Researcher: The target is a contact-dependent growth inhibition system immunity protein from Phyllobacteriaceae.

Target sequence: MSKTLEELEDDYWGEAEYDSYLVQTCHALRHKPIDQFSVEDLRIMIGQNIGLVHLLPPAMDVIRGNPFASGDFYDGDLLQSVLRCELVQSGESELTSDLKAICARFVETLDSQAYENLFGDDAPEKYGLSDISATALRQEEVKKLAGESPFSDCLLFLKTHGN

Starting minibinder: MSIVDKIESLMGENDEYEFPKNQKFPVGGKTYTVKEAIKILEKEGYEASKVDKKSGVYLARRKKR

Here is the predicted structure of the unmutated complex.
């Protein structure tokens, strides 16, 4: 027996004031049982800072299992919404420890893929590269792999919270 | 690159862009909020406004297309 956001918040929205996909979807998702939310539903509502207290727990479960979980936009678009939401950005979130681990996995996965793309199973020395040169190539490859993903958001989060 | 160029890239072929409330725009070493981006777009001749109070959705539209 899952409740909707309007029930959980005791906050009943009136009619949508604009006829666009995002506005209509936000209003419709107020009426959807939260245990039925898709990854895209979570991405949308968290991206609008709507229902955060109730939606962050299931969103955390998703990205803890897969930091690259995506709605409709790109790998990791749910993680990006979570990292940028008001509760996380306030800096006093109980989610900080989990998000550090998730961000670390995201970064390490892309970095490992970049290494594999450049060197396969080999060490950079096989290609005549110094540690500095290999690091620079690896960083450029990570940028290509990162695309629109939250890679830089993850790095910033780790830097900010890396006690 | 300017914040206007960044928004144009995000709009692609569309005449409108709907801003997720927590959108950030990293451009040239500065990260712009939606509110900051809206102010600049309005000065550049875009129509931009919050179109729904409850959802908080902001929309930018090219004036001539």
């Amino acid at each position: 027996m899952s409740k909707t956001l309007e029930e959980l918040e005791d906050d009943y929205w009136g009619e949508a004031e604009y006829d666009s996909y995002l506005v209509q979807t936000c209003h419709a998702l107020r009426h959807k049982p939260i245990d039925q939310f898709s990854v895209e539903d979570l991405r949308i509502m968290i991206g609008q800072n709507i229902g955060l207290v109730h939606l962050l727990p299931p969103a955390m479960d998703v990205i803890r299992g897969n930091p690259f979980a995506s709605g409709d936009f790109y790998d990791g678009d749910l993680l990006q919404s979570v990292l940028r939401c008001e509760l996380v950005q306030s800096g006093e979130s109980e989610l900080t420890s989990d998000l550090k681990a998730i961000c670390a996995r995201f970064v390490e996965t892309l970095d490992s893929q970049a290494y594999e793309n450049l060197f396969g199973d080999d060490a950079p020395e096989k290609y005549g590269l110094s540690d500095i040169s290999a690091t620079a190539l690896r960083q450029e490859e990570v940028k290509k792999l990162a695309g629109e993903s939250p890679f830089s958001d993850c790095l910033l989060f780790l830097k900010t919270h890396g006690n | 690159m300017s914040i206007v160029d960044k928004i144009e890239s995000l709009m692609g072929e569309n005449d409108e862009y709907e801003f997720p409330k927590n959108q950030k725009f990293p451009v040239g070493g500065k990260t712009y909020t939606v509110k900051e981006a809206i102010k600049i777009l309005e000065k550049e001749g875009y129509e931009a406004s919050k179109v729904d109070k409850k959802s908080g959705v902001y929309l930018a539209r090219r004036k001539k297309r």

Modeller: Every structure and every effect on binding here is a computed estimate, not a measurement.

Researcher: What's the binding verdict on S55Y in the binder?

Modeller: Unfavorable: much weaker predicted binding. The binder's loop residue Ser55 rests against target Trp13 and Cys26, and its backbone hydrogen bonds to target Gln48. With tyrosine there, no reliable pose emerges, perhaps because the ring is too large for the space. The starting design remains the baseline.

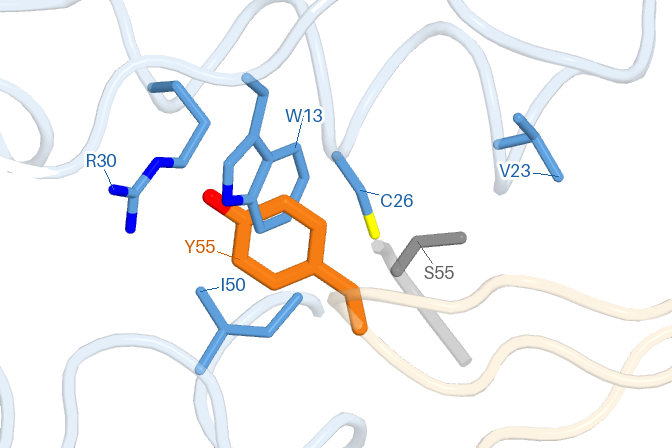
S55Y is overlaid on the baseline pose near target Trp13 and Cys26, with the old side chain gray, the new one orange and target residues blue. Each close-up shows one of several predicted models, with close polar atoms joined by dashes; some don't hold up in repeat predictions, and the text doesn't count them.

Researcher: Does D52E improve complementarity at the interface?

Modeller: No, predicted binding worsens sharply, and the swap is dropped. Asp52, on binder strand 4, hydrogen bonds to target His27 and the backbone of target Glu17, and lies against target Val23. The variant cannot be placed with confidence. Glutamate keeps the charge, so its extra length probably spoils the geometry of those bonds.

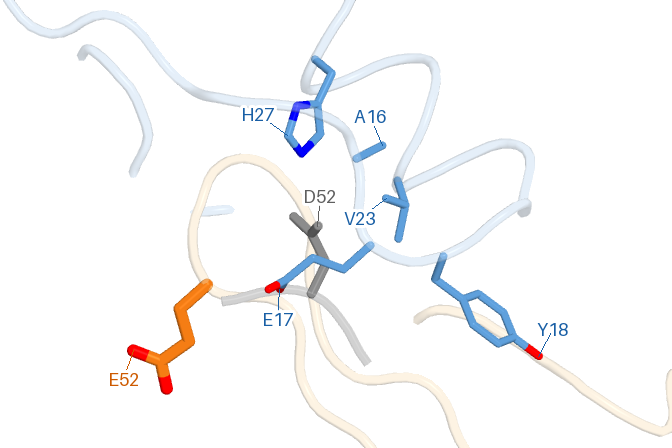
D52E is overlaid on the baseline pose beside target Glu17, Val23 and His27.

Researcher: Does the E16F+D52E variant lose or gain affinity relative to the baseline?

Modeller: It is predicted to lose a great deal and is set aside. Glu16, on binder strand 1, only grazes target Tyr18, and the double variant has no dependable pose. D52E is already damaging alone, so all this shows about phenylalanine is that it offers no rescue.

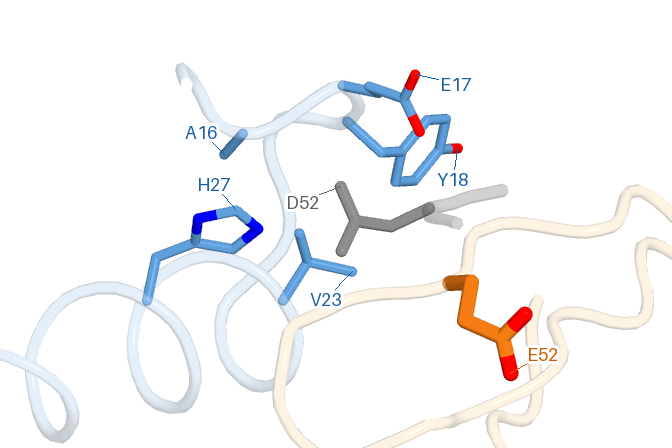
The D52E swap of this pair is overlaid on the baseline pose near target Glu17, Tyr18 and His27.

Researcher: Could E16A give the binder a tighter hold?

Modeller: No, the modelled hold is far looser, so binder Glu16 stays. Trimming it to alanine leaves the binding mode uncertain. Its faint contact with target Tyr18 doesn't explain so large an effect.

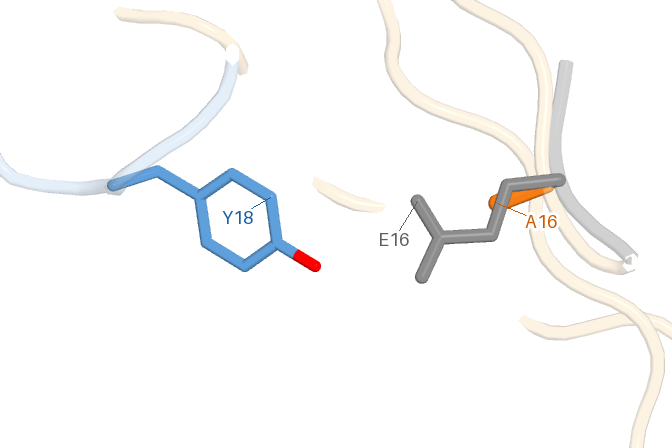
E16A is overlaid on the baseline pose next to target Tyr18.

Researcher: Explain how E42K changes binding.

Modeller: It boosts predicted binding and becomes the baseline. Position 42 sits on binder helix 2, where neither glutamate nor lysine keeps steady contact with the target, so contacts don't account for the gain. A more positive binder might suit this acidic target, but that is conjecture.

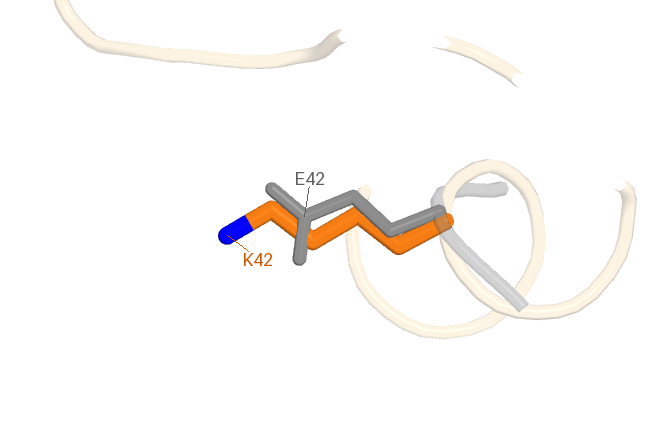
E42K is shown with no target residue near enough to draw.

Researcher: What's the verdict on V57L+R61V?

Modeller: Unfavorable: computed binding is much weaker, and neither swap is kept. Both are on binder strand 5, where Val57 nestles against target Leu22 and Val23, while Arg61 only brushes target Tyr18 in this baseline. The variant finds no convincing pose. Leucine may crowd the hydrophobic patch, but the effects of the swaps can't be separated.

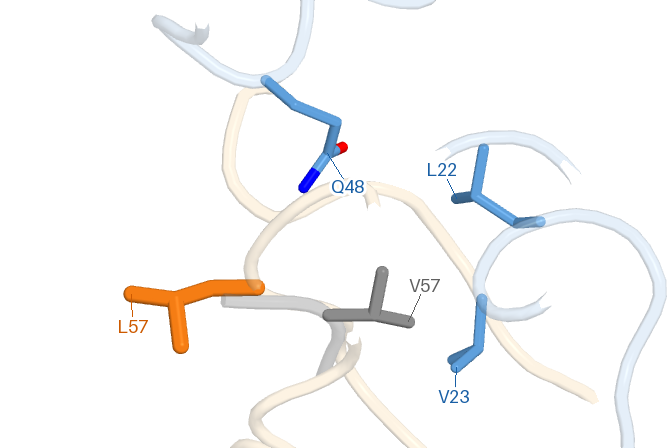
V57L is overlaid on the baseline pose by target Leu22, Val23 and Gln48.

Researcher: Does E18I make for a better fit with the target?

Modeller: No, predicted binding worsens greatly, and the baseline stands. Glu18, on binder strand 1, hydrogen bonds to target Ser20 and the backbone of target Leu22, and also leans on that leucine. With isoleucine the pose is unresolved. A hydrocarbon side chain cannot accept hydrogen bonds, which likely explains the loss.

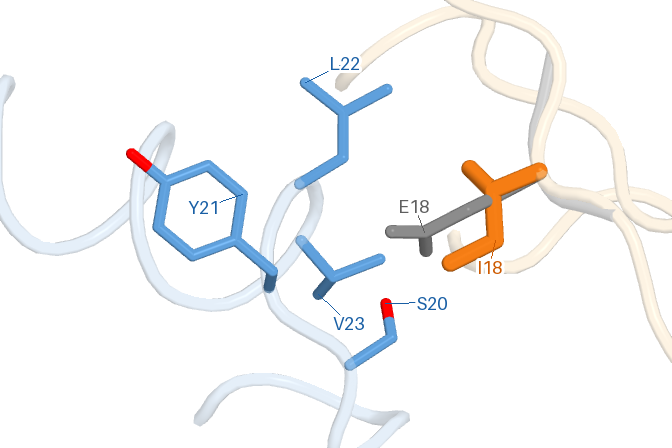
E18I is overlaid on the baseline pose near target Ser20 and Leu22.

Researcher: Does the K54D variant gain or lose affinity?

Modeller: It loses heavily in the prediction and is discarded. The binder's loop residue Lys54 forms a salt bridge with target Asp11 and lies along target Trp13. The variant has no trustworthy placement. Aspartate would presumably repel that acid, and it lacks lysine's long aliphatic stem for covering the ring.

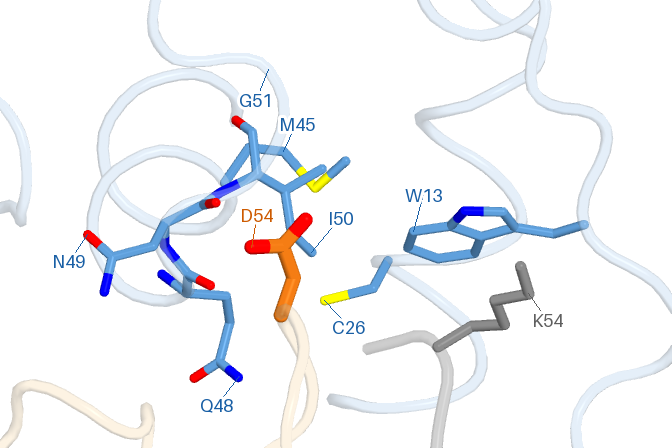
K54D is overlaid on the baseline pose near target Trp13, Cys26 and Gln48.

Researcher: Could L59P tighten the hold on the target?

Modeller: No, a far looser hold is expected, so leucine stays. Leu59, on binder strand 5, sits against target Tyr18, and with proline no clear binding mode appears. Proline has no backbone amide hydrogen and fits poorly within strands, so it may distort the binder's sheet.

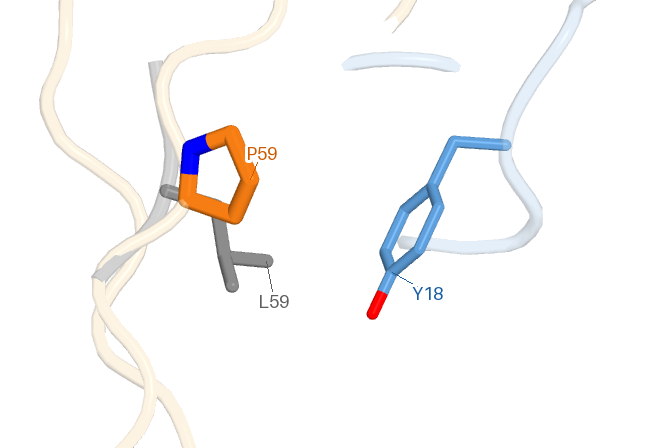
L59P is overlaid on the baseline pose beside target Tyr18.

Researcher: Briefly, how does E18D+K53E change binding?

Modeller: It boosts predicted binding, and both swaps join E42K in the baseline. Binder Asp18 keeps the hydrogen bonds to target Ser20 and the Leu22 backbone, and now also packs against that serine. Binder loop position 53 bonds to target Glu17 through its backbone, before and after the charge reversal. Binder Asp52 also gains packing against target Glu17. The shorter acid may let the surfaces sit closer, but neither swap can be credited alone.

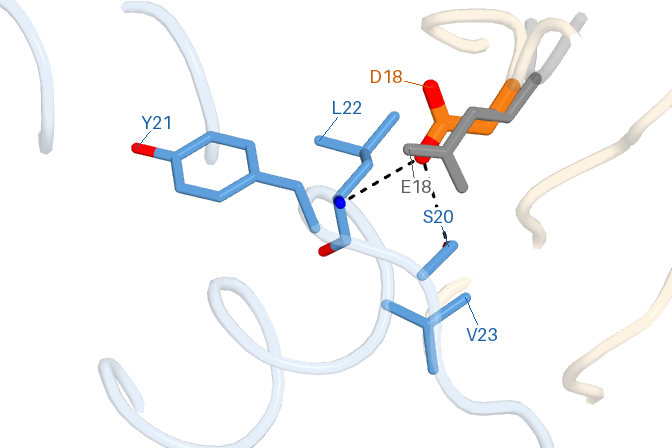
E18D is shown with target Ser20, Tyr21, Leu22 and Val23.

Researcher: What's the binding verdict on L59V?

Modeller: Indifferent: no real change is predicted, so the baseline keeps Leu59. Valine meets target Tyr18 as leucine does, and binder Glu16 gains contact with that ring too. A smaller hydrophobic residue seems acceptable here, which supports the idea that proline's trouble lies in the backbone.

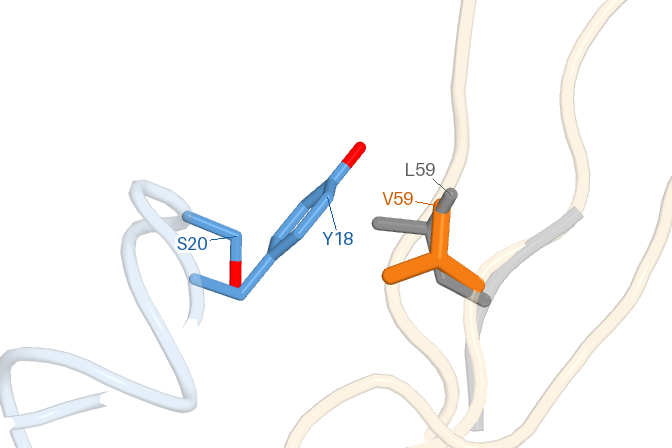
L59V is shown with target Tyr18 and Ser20.

Researcher: Does K24W improve complementarity?

Modeller: No, modelled binding worsens, and lysine is retained. The binder's loop residue Lys24 rests against target Arg84, and tryptophan does the same. An aromatic ring can pair well with arginine, but it picks up no new partner here, and the contacts leave the decline unexplained.

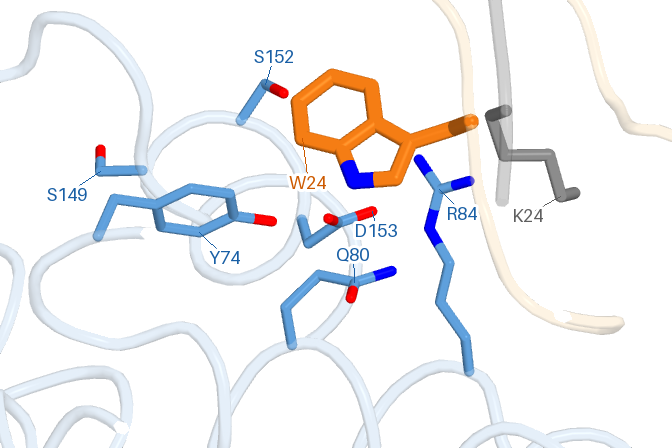
K24W is shown with target Tyr74, Gln80, Arg84 and Asp153.

Researcher: Does affinity rise or fall with D18Y?

Modeller: Predicted affinity falls steeply, so binder Asp18 stays. The new tyrosine lies against target Tyr18 and Ser20 but gives up the hydrogen bonds to target Ser20 and the Leu22 backbone. Elsewhere, binder Glu16 loses a hydrogen bond to target Tyr18, binder Asn22 loses one to the backbone of target Gly47, and binder Asp52 stops packing against target Glu17. The bulky ring seems to disturb the interface well beyond its own site.

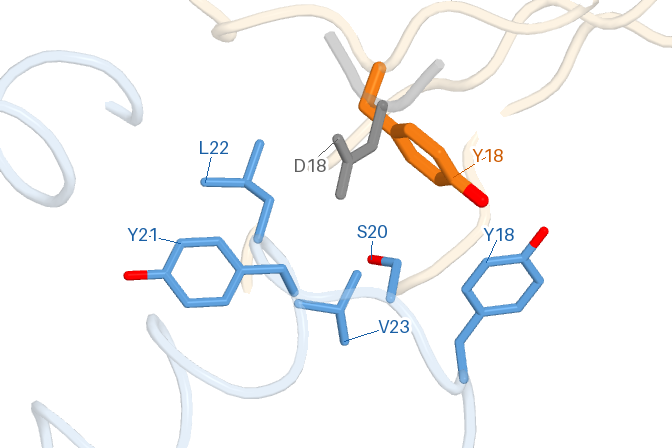
D18Y is shown with target Tyr18, Ser20 and Leu22.

Researcher: Could D18K+R61K give a tighter hold?

Modeller: No, the computed hold is much looser, and the pair is dropped. In the baseline, binder Asp18 bonds to target Ser20 and the Leu22 backbone, and binder Arg61 hydrogen bonds to target Tyr18. The variant yields no credible pose. Lysine cannot accept a hydrogen bond from a backbone amide, which makes D18K a suspect, though R61K may contribute.

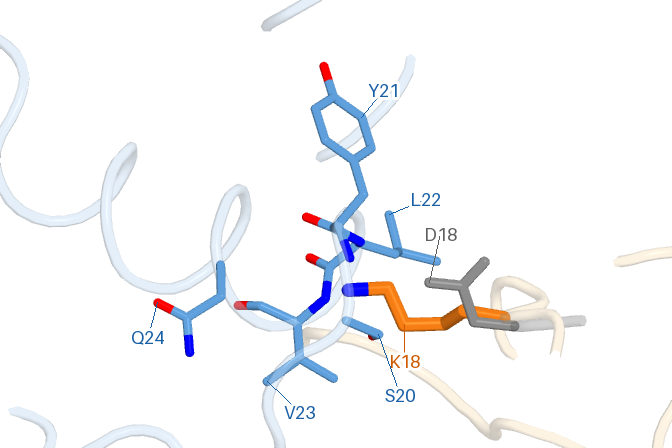
D18K is overlaid on the baseline pose near target Ser20, Leu22 and Gln24.

Researcher: What does P20D do to binding?

Modeller: It strengthens predicted binding and is carried into the baseline. The binder's loop residue Pro20 touches target Leu22, and aspartate trades that contact for a salt bridge with target Arg43. Although the target is acidic overall, this spot offers a positive charge, and pairing with it is the likely source of the gain.

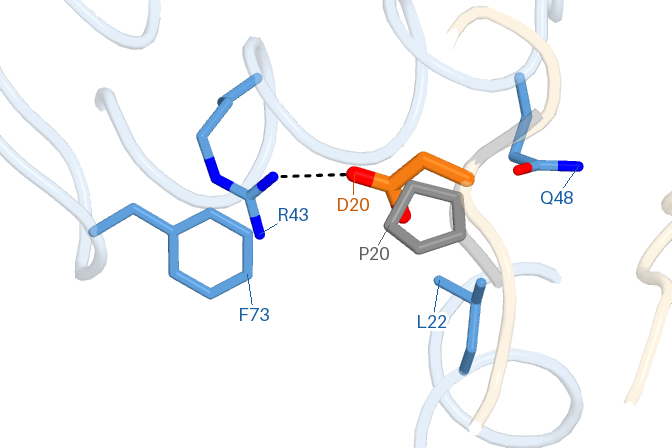
P20D is shown with target Leu22, Arg43, Gln48 and Phe73.

Researcher: What's the verdict on V57T+R61W?

Modeller: Unfavorable: far weaker binding is predicted, and the baseline is unchanged. Binder Val57 covers target Leu22 and Val23, and binder Arg61 bonds to target Tyr18, whereas the variant's placement is uncertain. Threonine would bring a hydroxyl to a nonpolar patch, and tryptophan replaces a flexible, charged donor with a rigid ring. Either or both could be responsible.

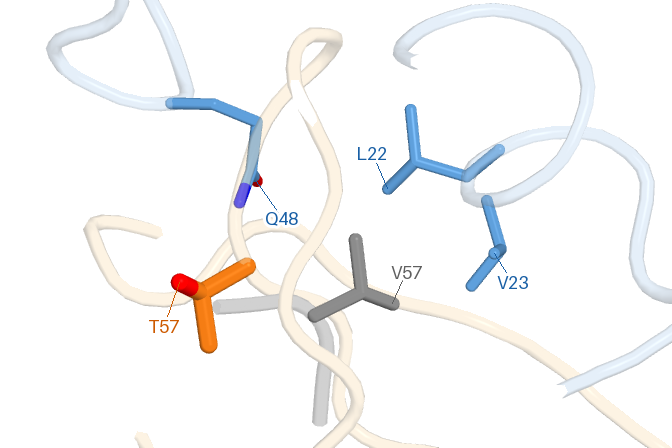
V57T is overlaid on the baseline pose by target Leu22, Val23 and Gln48.

Researcher: Does D18E+D52F improve the match between the surfaces?

Modeller: No, modelled binding is far worse, and neither swap is adopted. There is no reliable pose to inspect. Glutamate at binder position 18 makes the same hydrogen bonds as aspartate in earlier baselines, so suspicion falls on D52F, though it isn't isolated. Phenylalanine could not replace binder Asp52's hydrogen bonds to target His27 and the Glu17 backbone.

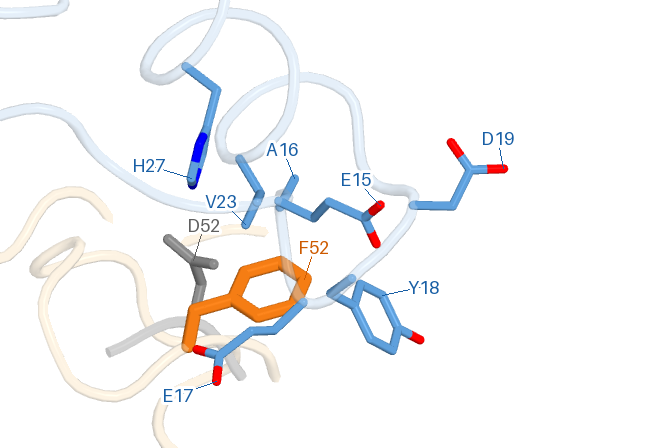
D52F is overlaid on the baseline pose near target Glu17, Val23 and His27.

Researcher: Does the F19Y variant lose or gain affinity against the baseline?

Modeller: It loses a lot of predicted affinity, so phenylalanine stays. At this binder loop position, either ring only skims target Leu22 and Gln48. Yet binder Asn22 loses its backbone-to-backbone hydrogen bond with target Gly47, and binder Lys24 loses its packing against target Arg84. The added hydroxyl may shift the loop that carries them.

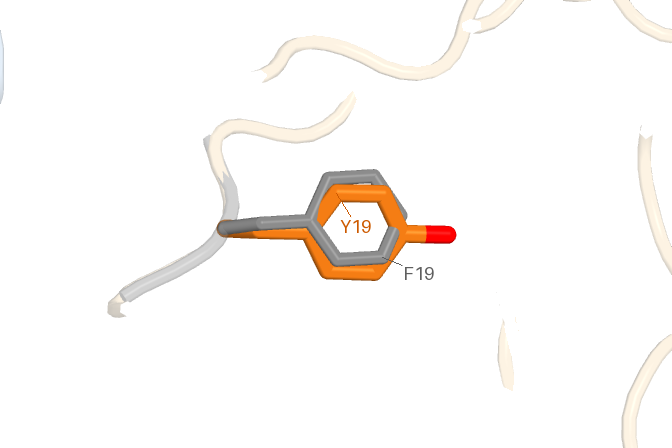
F19Y is shown with no target residue within drawing range.

Researcher: Could V51T give the binder a firmer hold?

Modeller: No, the predicted hold is much looser, and the swap is not kept. Val51, on binder strand 4, lies against target Tyr18. Threonine preserves that contact, while binder Lys24 loses its contact with target Arg84. A hydroxyl may suit the aromatic ring less well than a methyl does, but the contacts hardly explain the size of the drop.

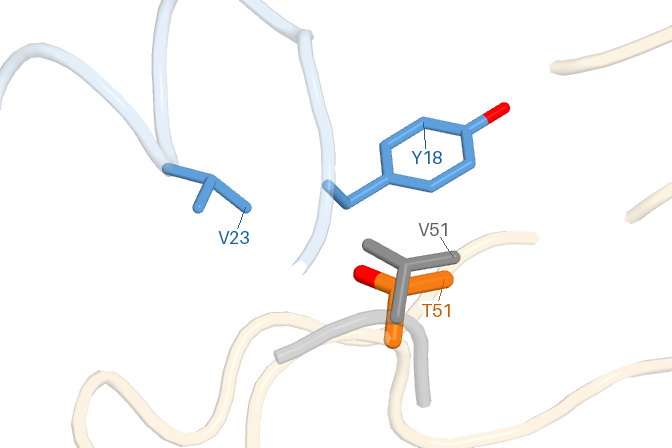
V51T is shown with target Tyr18 and Val23.

Researcher: Which design comes out best overall?

Modeller: The one carrying E18D+P20D+E42K+K53E, which is predicted to bind far better than the start and has a confidently modelled interface.

Final sequence: MSIVDKIESLMGENDEYDFDKNQKFPVGGKTYTVKEAIKILKKEGYEASKVDEKSGVYLARRKKR

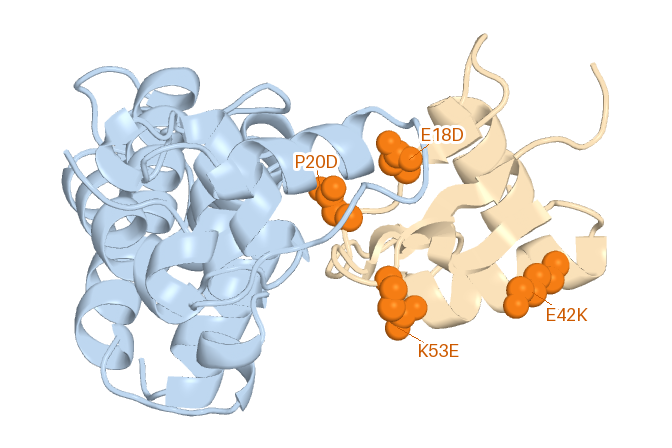
The whole final complex is shown with the target pale blue, the binder pale orange and the side chains that differ from the start as orange spheres.

Researcher: What does this target want from a binder?

Modeller: The predictions favor short, well-placed acids. Binder Asp52 bonds to target His27 and the Glu17 backbone, and even glutamate is a poor substitute. Binder Asp18 bonds to target Ser20 and the Leu22 backbone, as glutamate also can, and binder Asp20 pairs with target Arg43. Charge is best matched locally, since binder position 54, facing target Asp11 and Trp13, favors lysine over aspartate.

They also favor modest hydrophobic side chains on the binder's strands: Val57 against target Leu22 and Val23, and Val51 with leucine or valine at 59 against target Tyr18. Binder Glu16 and Arg61 hydrogen bond to that same tyrosine. In the binder's loops, Lys21 and the small Ser55 hold target Gln48 through their backbones, Asn22 bonds to target Gly47 and Asn49, and Lys24 rests on target Arg84. Binder Lys42 helps without steady contact, while Glu53 is supported only in combination with Asp18.

The predictions argue against large rings at binder positions 18, 24 and 55, removing the acid at 16 or 18, proline at 59, and an added hydroxyl at 19 or 51. Even binder residues that scarcely meet the target, such as Phe19, deserve care, because they may position the ones that do.